# Nanobody substitutions against a DUF3887 domain-containing protein

The binder covered a face made mostly of β-strands on a DUF3887 domain-containing protein from Gammaproteobacteria, where nonpolar side chains lay among charged and polar ones. The starting design, a 115-residue nanobody (VHH), reached this surface with all three CDR loops. All structures and outcomes here are computed predictions, and none was tested experimentally.

Target sequence: MKTRLMLLTAAIALSGCNNAMDSMPDPSPGQEKAAQVAYEDLRDGKYDEFLAQLEPKLQAEFQNNEKIMKRFSRSIPQGEYKSKTIMRKSFEENNGKPSEYKVSYEIAYPKNLVQYDVSFDQPNGSTKIRNFNIQVFGE

Starting nanobody: QVQLQESGGGLVQAGGSLRLSCAVSGIPVSDLTMYWYRQAPGKQRELVAIISLLGRKFYADSAKGRFTISRDNTKNTVYLQMDNLKPEDTAVYYCNAGEFFDSYWGQGTQVTVSS

Co-folded model of the target and the binder:
């Protein structure tokens, strides 16, 4: 039974039945550091340093929308979080579109939950952030 | 194509209970952070409850101790159990979902609590 399931899983792997999260690499050490530093710099109002972590297109979007960047900055809880956990990883390659490696973190504080989303060009690729979002929930 | 559909609203007397459902299609609910919001007439929409991807739950002060958010991955549905309802809980209730850089909203379900 177990040996048959392994053979069926190998055949079904051509159909994409496996859990993509289990097979998806974690961010490289450089990508992880870039995500962490961007979060901390934005929390601390270090906007030039935050922008330096971003791909040029995203950097320009924030430079053209400084109020949005400052809203993100003010929303991030001050102080120590209790945990940071990767909730989801996704790598998407589409014809006619650039690839995108997406990572979602859950950052737990005593009275808040932060969902922190970043993307890069690919797993083990650039350390420049391609897309960025923060949502803060709780009291 | 992601769609959220709320149900289970209605008229209930104060002290009563309702269970709201948010049926999700187009994506597994386990891949989403799920939210309940409400909007009373003449008021701004306010957050009621959150369930994260890892199952952590957060509640507004107005909901603590009376409301419970839960998720059923096999039915691809999120619930809001509302107990000990008060007239001030009267509102349209919306489910909302977050996925990386995208957000999705349901159409809302009316909850009316009579005194």
């Amino acid at each position: 039974m177990k040996t048959r399931l392994m053979l069926l899983t190998a055949a079904i792997a051509l159909s994409g039945c496996n859990n993509a999260m289990d097979s998806m690499p974690d961010p490289s050490p450089g990508q992880e550091k870039a995500a962490q530093v961007a979060y901390e710099d934005l929390r601390d109002g270090k906007y030039d340093e935050f922008l330096a972590q971003l791909e040029p297109k995203l950097q320009a979007e924030f430079q053209n929308n400084e109020k949005i960047m400052k809203r993100f900055s003010r929303s991030i809880p001050q102080g120590e979080y209790k945990s940071k956990t990767i909730m989801r990883k996704s790598f998407e390659e589409n014809n006619g579109k650039p690839s995108e490696y997406k990572v979602s973190y859950e950052i737990a504080y005593p009275k808040n939950l932060v969902q922190y989303d970043v993307s890069f060009d690919q797993p083990n690729g650039s350390t420049k952030i391609r897309n960025f979002n923060i949502q803060v929930f709780g009291e | 194509q992601v769609q959220l559909q709320e149900s289970g609203g209605g008229l209930v007397q104060a002290g009563g209970s309702l269970r709201l459902s948010c049926a999700v299609s187009g994506i597994p609910v386990s891949d989403l952070t799920m939210y309940w919001y409400r909007q009373a007439p003449g008021k701004q929409r306010e957050l009621v409850a959150i369930i994260s991807l890892l199952g952590r739950k957060f509640y507004a002060d107005s909901a603590k101790g009376r409301f419970t958010i839960s998720r059923d991955n096999t039915k691809n549905t999120v619930y809001l159990q509302m107990d000990n309802l008060k007239p001030e809980d009267t509102a349209v209730y919306y489910c909302n979902a977050g996925e990386f850089f995208d957000s999705y909203w349901g159409q809302g379900t009316q909850v009316t609590v009579s005194s």

Numbering runs sequentially along each chain, without an antibody numbering scheme. Every substitution was made in the binder, on the best design so far.

## 1. T33N and L53I

In CDR1, T33 hydrogen-bonded to target Q115, and in CDR2, L53 rested against target M87. Once T33N and L53I were introduced, the predicted interaction strengthened, and both were carried forward.

N33 lay against target M87 and Q115, while I53 touched R88 as well as M87. Binder Y35 switched its hydrogen bond from target Q135 to Q115, and binder L47 and R56 gained contact with target F137 and E106, respectively. A closer overall fit may explain the gain, but neither substitution can be credited alone.

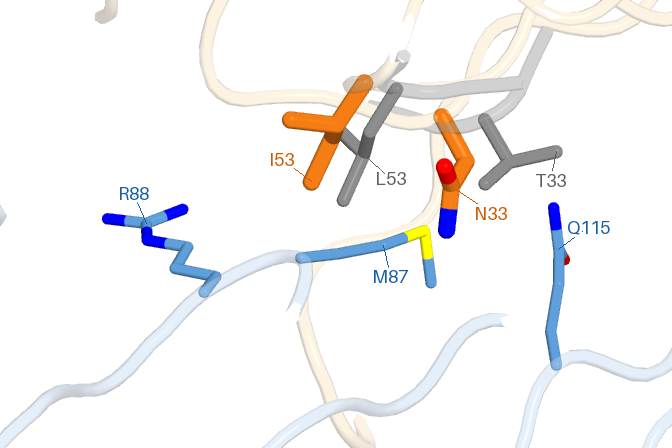
T33N and L53I near target M87, R88 and Q115, with old side chains in gray, new ones in orange and target residues in blue. Here and below, any dashes link polar atoms that lie close in one sampled model; some don't hold up in repeat predictions, and the text doesn't count them.

## 2. I53N

I53N replaced the isoleucine that lay against target M87 and R88. Versus the best design so far, this variant was predicted to be a much weaker binder.

No reliable binding arrangement emerged. Asparagine is similar in size but polar, so it was probably a poor partner for methionine and the hydrocarbon stem of arginine.

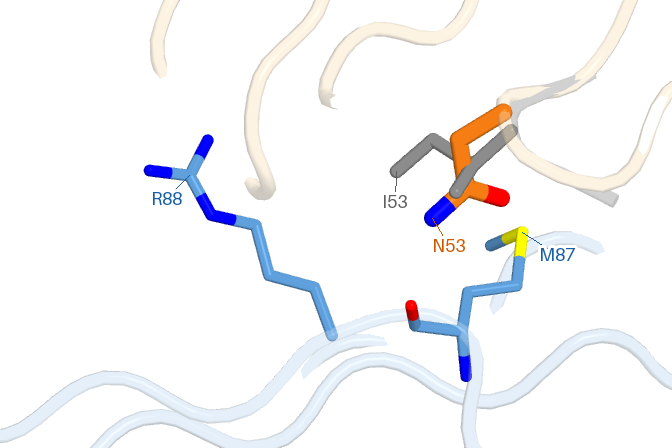
I53N overlaid on the earlier design's pose, beside target M87 and R88.

## 3. L54H and F58L

In CDR2, L54 touched target T85, M87 and E106, while F58 covered K111, N112, L113, F137 and G138. Together, L54H and F58L made for a far worse binder in the model.

The variant could not be placed on the target with confidence. Histidine added polarity beside target M87, and leucine offered less surface than the phenylalanine ring. Either or both could have been responsible.

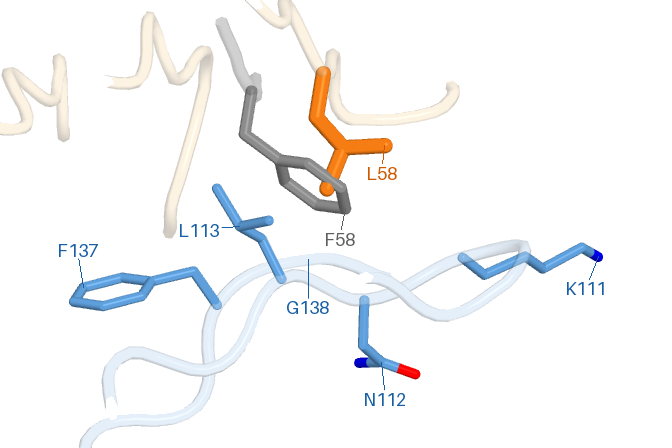
F58L with target K111, N112, L113, F137 and G138.

## 4. Y35S and I53R

Y35 in CDR1 hydrogen-bonded to target Q115 and leaned on F137, and I53 touched target M87 and R88. Y35S with I53R seemed to diminish predicted affinity sharply.

The binder shifted, and S35 made no lasting contact. R53 still touched target M87 and hydrogen-bonded to S104, but binder D31 lost its backbone hydrogen bond to target R88. Binder N33 traded its packing for a hydrogen bond to Q115. Removing a ring and bringing a positive charge near R88 were both plausible costs.

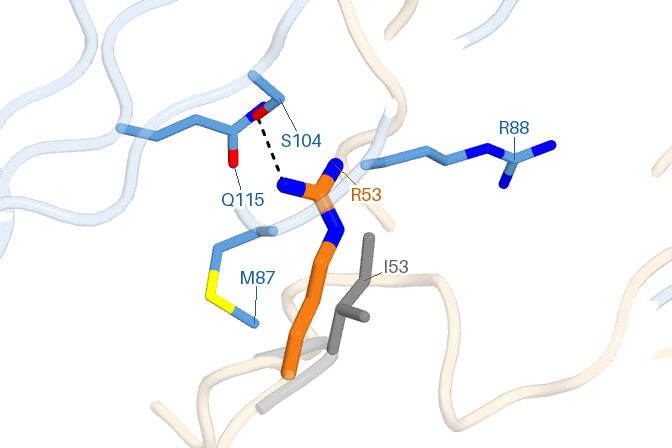
I53R with target M87, R88, S104 and Q115.

## 5. D31Y

D31 in CDR1 touched target R88 and formed a backbone hydrogen bond with it. With D31Y in place, the binder was predicted to outperform the best design so far by a wide margin, and the substitution was kept.

Y31 preserved both interactions and also reached target M21, although binder E99 stopped packing against R88. The ring probably supplied a broad surface for arginine and methionine, worth more here than aspartate's negative charge.

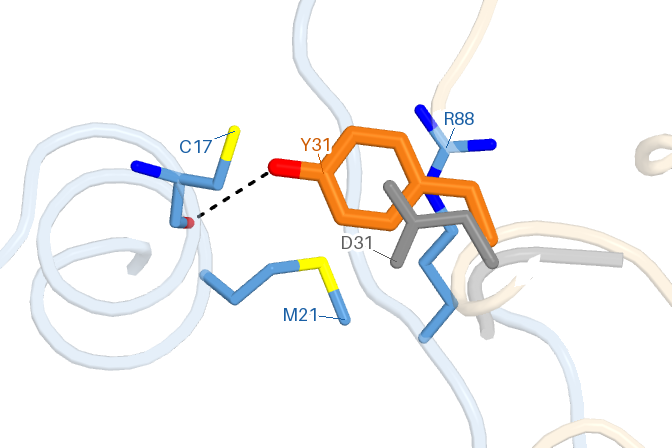
D31Y with target C17, M21 and R88.

## 6. F100W

F100 in CDR3 nestled among target R88, K89, S90, K102, V103 and S104. With F100W, modelled binding weakened greatly.

No dependable pose was found. Tryptophan is also aromatic, but its double ring may have been too bulky for the space between these strand residues.

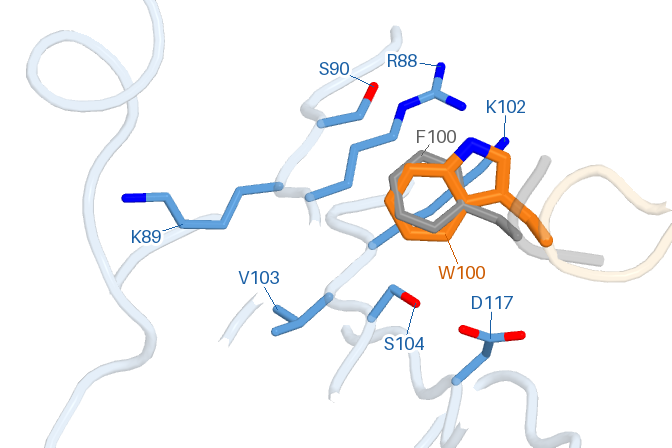
F100W with target R88, K89, S90, K102, V103, S104 and D117.

## 7. P28A and Y31L

In CDR1, P28 had no consistent contact with the target, while Y31 touched target M21 and R88. Once P28A and Y31L were introduced, the computed interaction weakened considerably.

A28 made no consistent contact either. L31 kept the packing and backbone hydrogen bond with R88 but missed M21. Binder Y35 stopped packing against target Q115, while binder E99 settled back against R88. Losing the ring fitted the lesson of variant 5, though removing proline could also have loosened the loop.

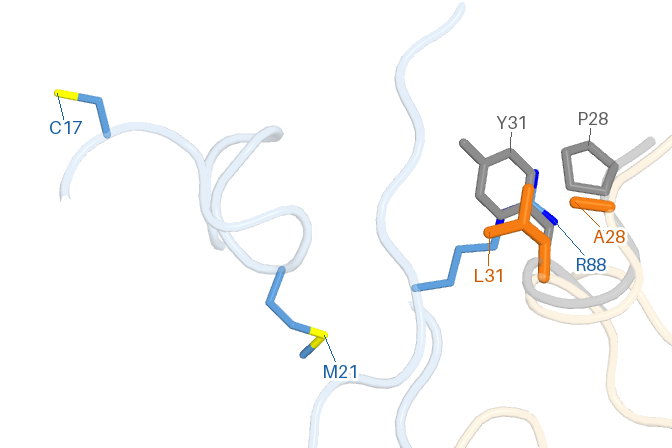
P28A and Y31L with target C17, M21 and R88.

## 8. N33L and L54A

N33 lay against target M87 and Q115, and L54 against target T85, M87 and E106. Versus the best design so far, the N33L and L54A variant was predicted to be the weaker binder.

The pose moved. L33 met target F137 instead, and A54 made only a backbone hydrogen bond to E106. Binder Y31 lost its backbone bond to target R88, and binder Y35 left Q115 for Q135. Both substituted positions had let go of M87, which may have unseated the binder.

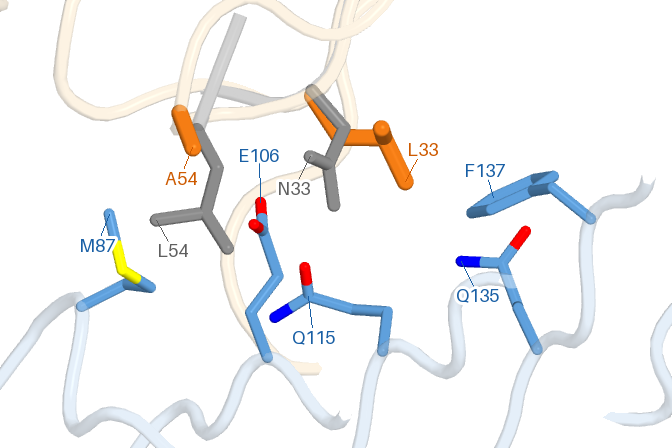
N33L and L54A with target M87, E106, Q115, Q135 and F137, the old binder overlaid on the new pose.

## 9. L54V and R56Q

L54 covered target T85, M87 and E106. Its CDR2 neighbor R56 touched target L113 and formed a salt bridge with E106. L54V and R56Q made for a much worse predicted binder.

The model gave no trustworthy placement. Valine has less reach than leucine, and neutral glutamine cannot form a salt bridge, so the pair may have removed both nonpolar and charged support around E106.

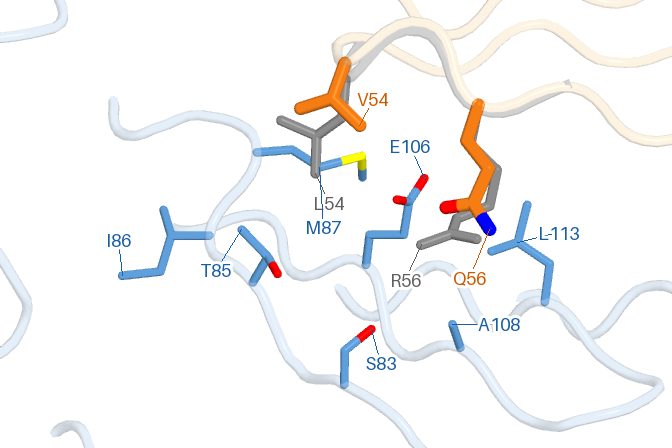
L54V and R56Q overlaid on the earlier design's pose, near target T85, M87, E106 and L113.

## 10. F101T

F101 in CDR3 sat among target K102, D117, V118, S119, N131, F132 and N133. F101T seemed to cut predicted affinity severely.

The binder's position became uncertain. Small, polar threonine presumably could not fill the space that the flat ring had occupied.

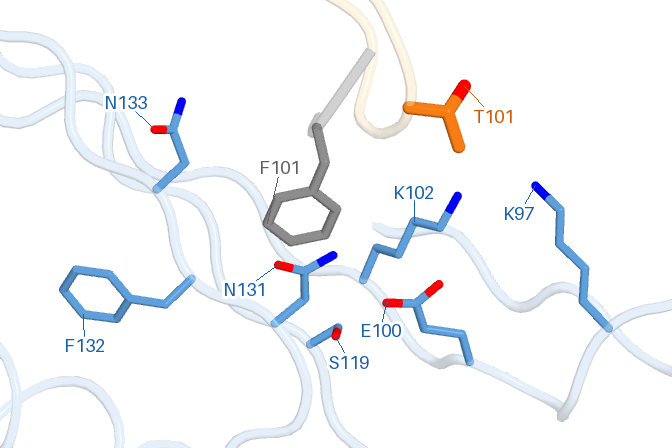
F101T overlaid on the earlier design's pose, near target K102, S119, N131, F132 and N133.

## 11. I50Y

I50 in CDR2 rested on target F137. With I50Y in place, the binder fell far short of the best design so far in the prediction.

Y50 kept F137 and added target L113. Binder N33 and Y35 both stopped packing against target Q115, while gaining hydrogen bonds to Q115 and Q135, respectively. The larger ring may have crowded its neighbors, and the added contacts evidently did not compensate.

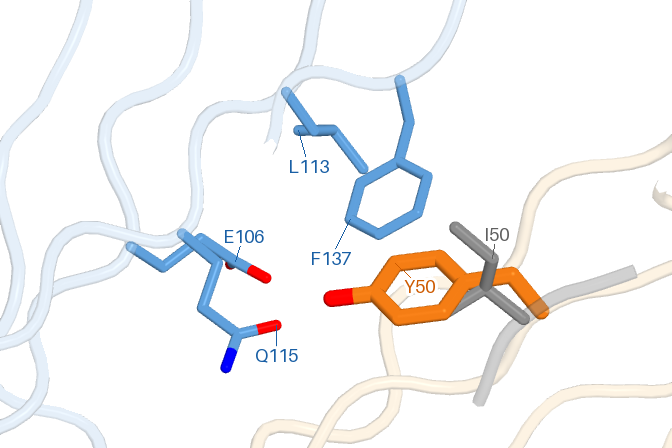
I50Y with target E106, L113, Q115 and F137.

## 12. E99P and F100N

In CDR3, E99 formed a salt bridge with target R88, and F100 lay between the target stretches R88–S90 and K102–S104. With E99P and F100N, expected binding dropped steeply.

No convincing complex was obtained. The pair removed a charge and an aromatic ring, and proline may also have bent the loop. These effects could not be separated.

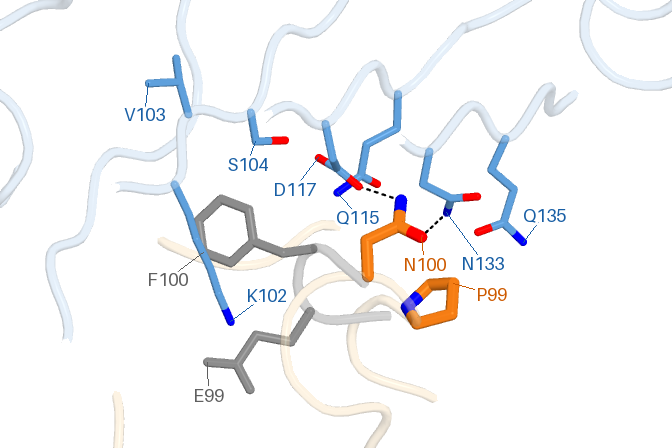
E99P and F100N with target K102, V103, S104, Q115, D117, N133 and Q135.

## 13. R56K

R56 lay against target E106 and L113 and formed a salt bridge with E106. Once R56K was introduced, the predicted interaction weakened markedly.

K56 touched only L113, the binder shifted, and its Y31 lost the backbone hydrogen bond to target R88. Positive charge alone was apparently insufficient. As glutamine might also have done in variant 9, lysine probably fell short because it lacks arginine's long reach and forked hydrogen-bonding tip.

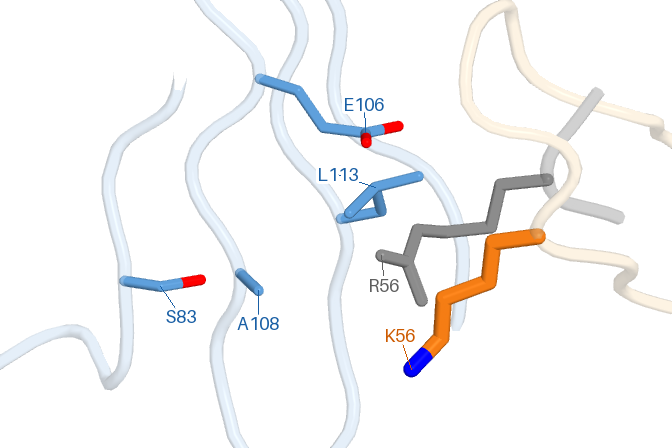
R56K with target S83, E106, A108 and L113.

## 14. F100L

The F100 ring contacted target R88–S90 and K102–S104. Versus the best design so far, the F100L variant was modelled as a far weaker binder.

It had no well-defined pose. Leucine kept the nonpolar character but not the flat ring. Taken with F100W, this suggested a site selective for size and shape.

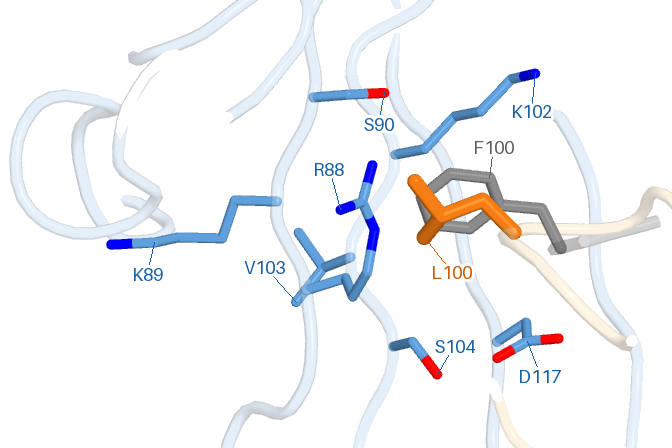
F100L with target R88, K89, S90, K102, V103, S104 and D117.

## 15. F101Y

F101 was bordered by target K102, D117–S119 and N131–N133. Against the target, F101Y made for a much worse computed binder.

Although only a hydroxyl was added, the model could not settle on a pose. That group may have lacked room, or been buried without a hydrogen-bonding partner.

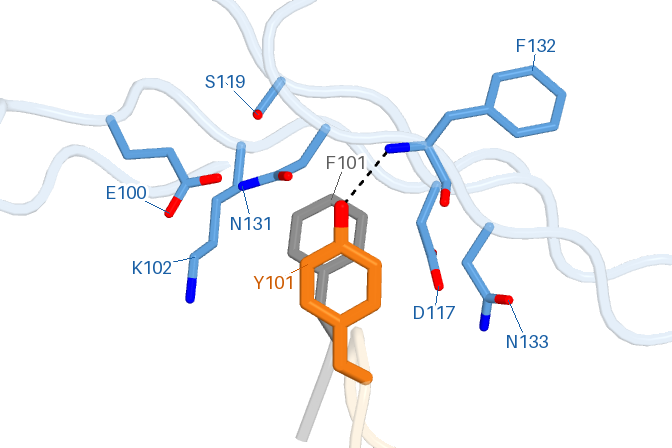
F101Y with target K102, D117, S119, N131, F132 and N133.

## 16. G98R

G98 in CDR3 had no persistent contact with the target. G98R seemed to enhance predicted affinity, and it was carried forward.

R98 lay against target Q135 and hydrogen-bonded to it, and binder E99 regained its packing against target R88. The long side chain probably helped by reaching a polar partner that had been available since binder Y35 moved to Q115.

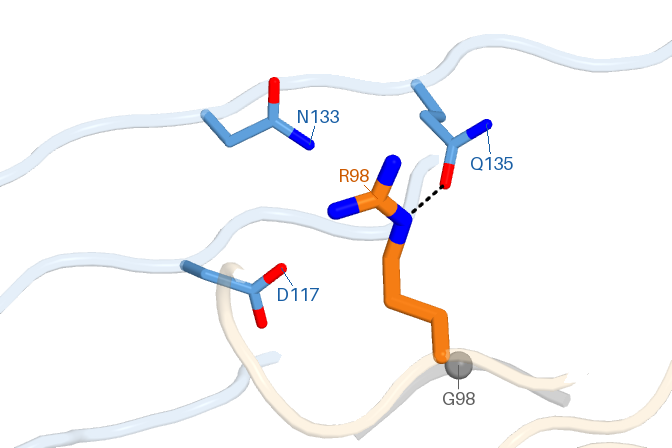
G98R with target D117, N133 and Q135.

## 17. Y35F

Y35 touched target Q115 and F137, with a hydrogen bond to Q115. With Y35F in place, the binder was predicted to underperform the best design so far by a large margin.

F35 retained only F137. Binder N33 exchanged its packing on Q115 for a hydrogen bond, while binder L47 and I53 lost contact with target F137 and R88, respectively. The hydroxyl appeared to hold this region in register. Serine in variant 4 had a hydroxyl too, but presumably lacked the reach.

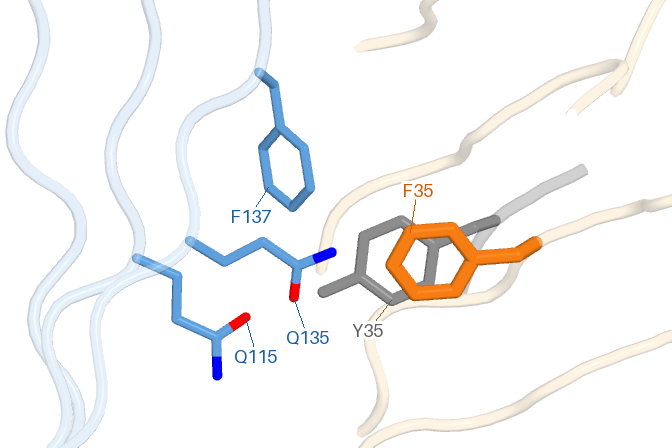
Y35F with target Q115, Q135 and F137.

## 18. F101H

F101 occupied the site formed by target K102, D117–S119 and N131–N133. With F101H, predicted binding weakened drastically.

The pose could not be determined with confidence. Histidine's ring is smaller and more polar. Together with F101T and F101Y, this suggested that the site suited a wholly nonpolar ring, despite its polar surroundings.

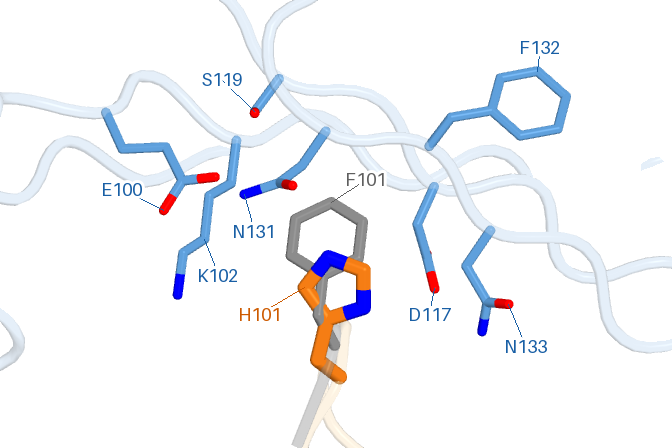
F101H with target K102, D117, S119, N131, F132 and N133.

## The resulting design

The best design overall came from variant 16 and carried D31Y, T33N, L53I and G98R. It was predicted to bind far better than the starting nanobody, with a confidently modelled interface.

Final nanobody: QVQLQESGGGLVQAGGSLRLSCAVSGIPVSYLNMYWYRQAPGKQRELVAIISILGRKFYADSAKGRFTISRDNTKNTVYLQMDNLKPEDTAVYYCNAREFFDSYWGQGTQVTVSS

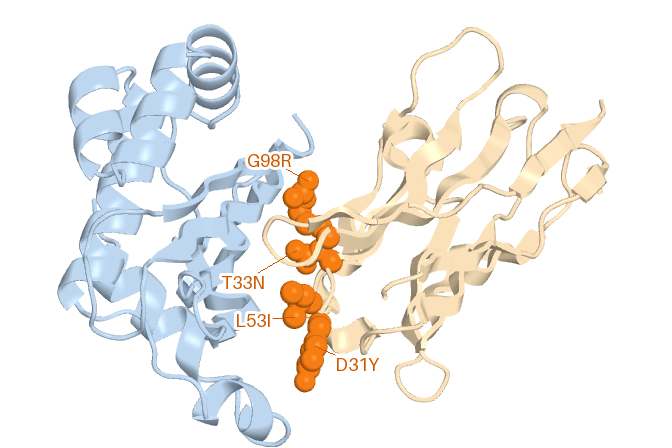
The whole final complex, with the target in pale blue, the binder in pale orange and side chains that differ from the start as orange spheres.

## What this target wants from a binder

The predictions favored phenylalanine at both binder positions 100 and 101, pressed against the target's strands on either side of K102. Every replacement tried there, whether larger, smaller or more polar, left no reliable pose.

Around target M87 and R88, they favored tyrosine at binder position 31 and a nonpolar side chain at 53. The Y31 contact with target M21 was not evident in the final model, so its importance remained uncertain. Binder N33, L54, F58 and the E99 salt bridge to R88 also belonged to the preferred interface, although they were changed only in pairs.

The favored polar contacts joined binder R56 to target E106, binder Y35 to target Q115, and binder R98 to target Q135. Beside target F137, isoleucine suited binder position 50 better than bulky tyrosine.

The predictions argued against even conservative swaps at established contacts, such as R56K, Y35F and F101Y. They favored added reach at positions 31 and 98, where a larger side chain found a new partner while the main contacts stayed in place.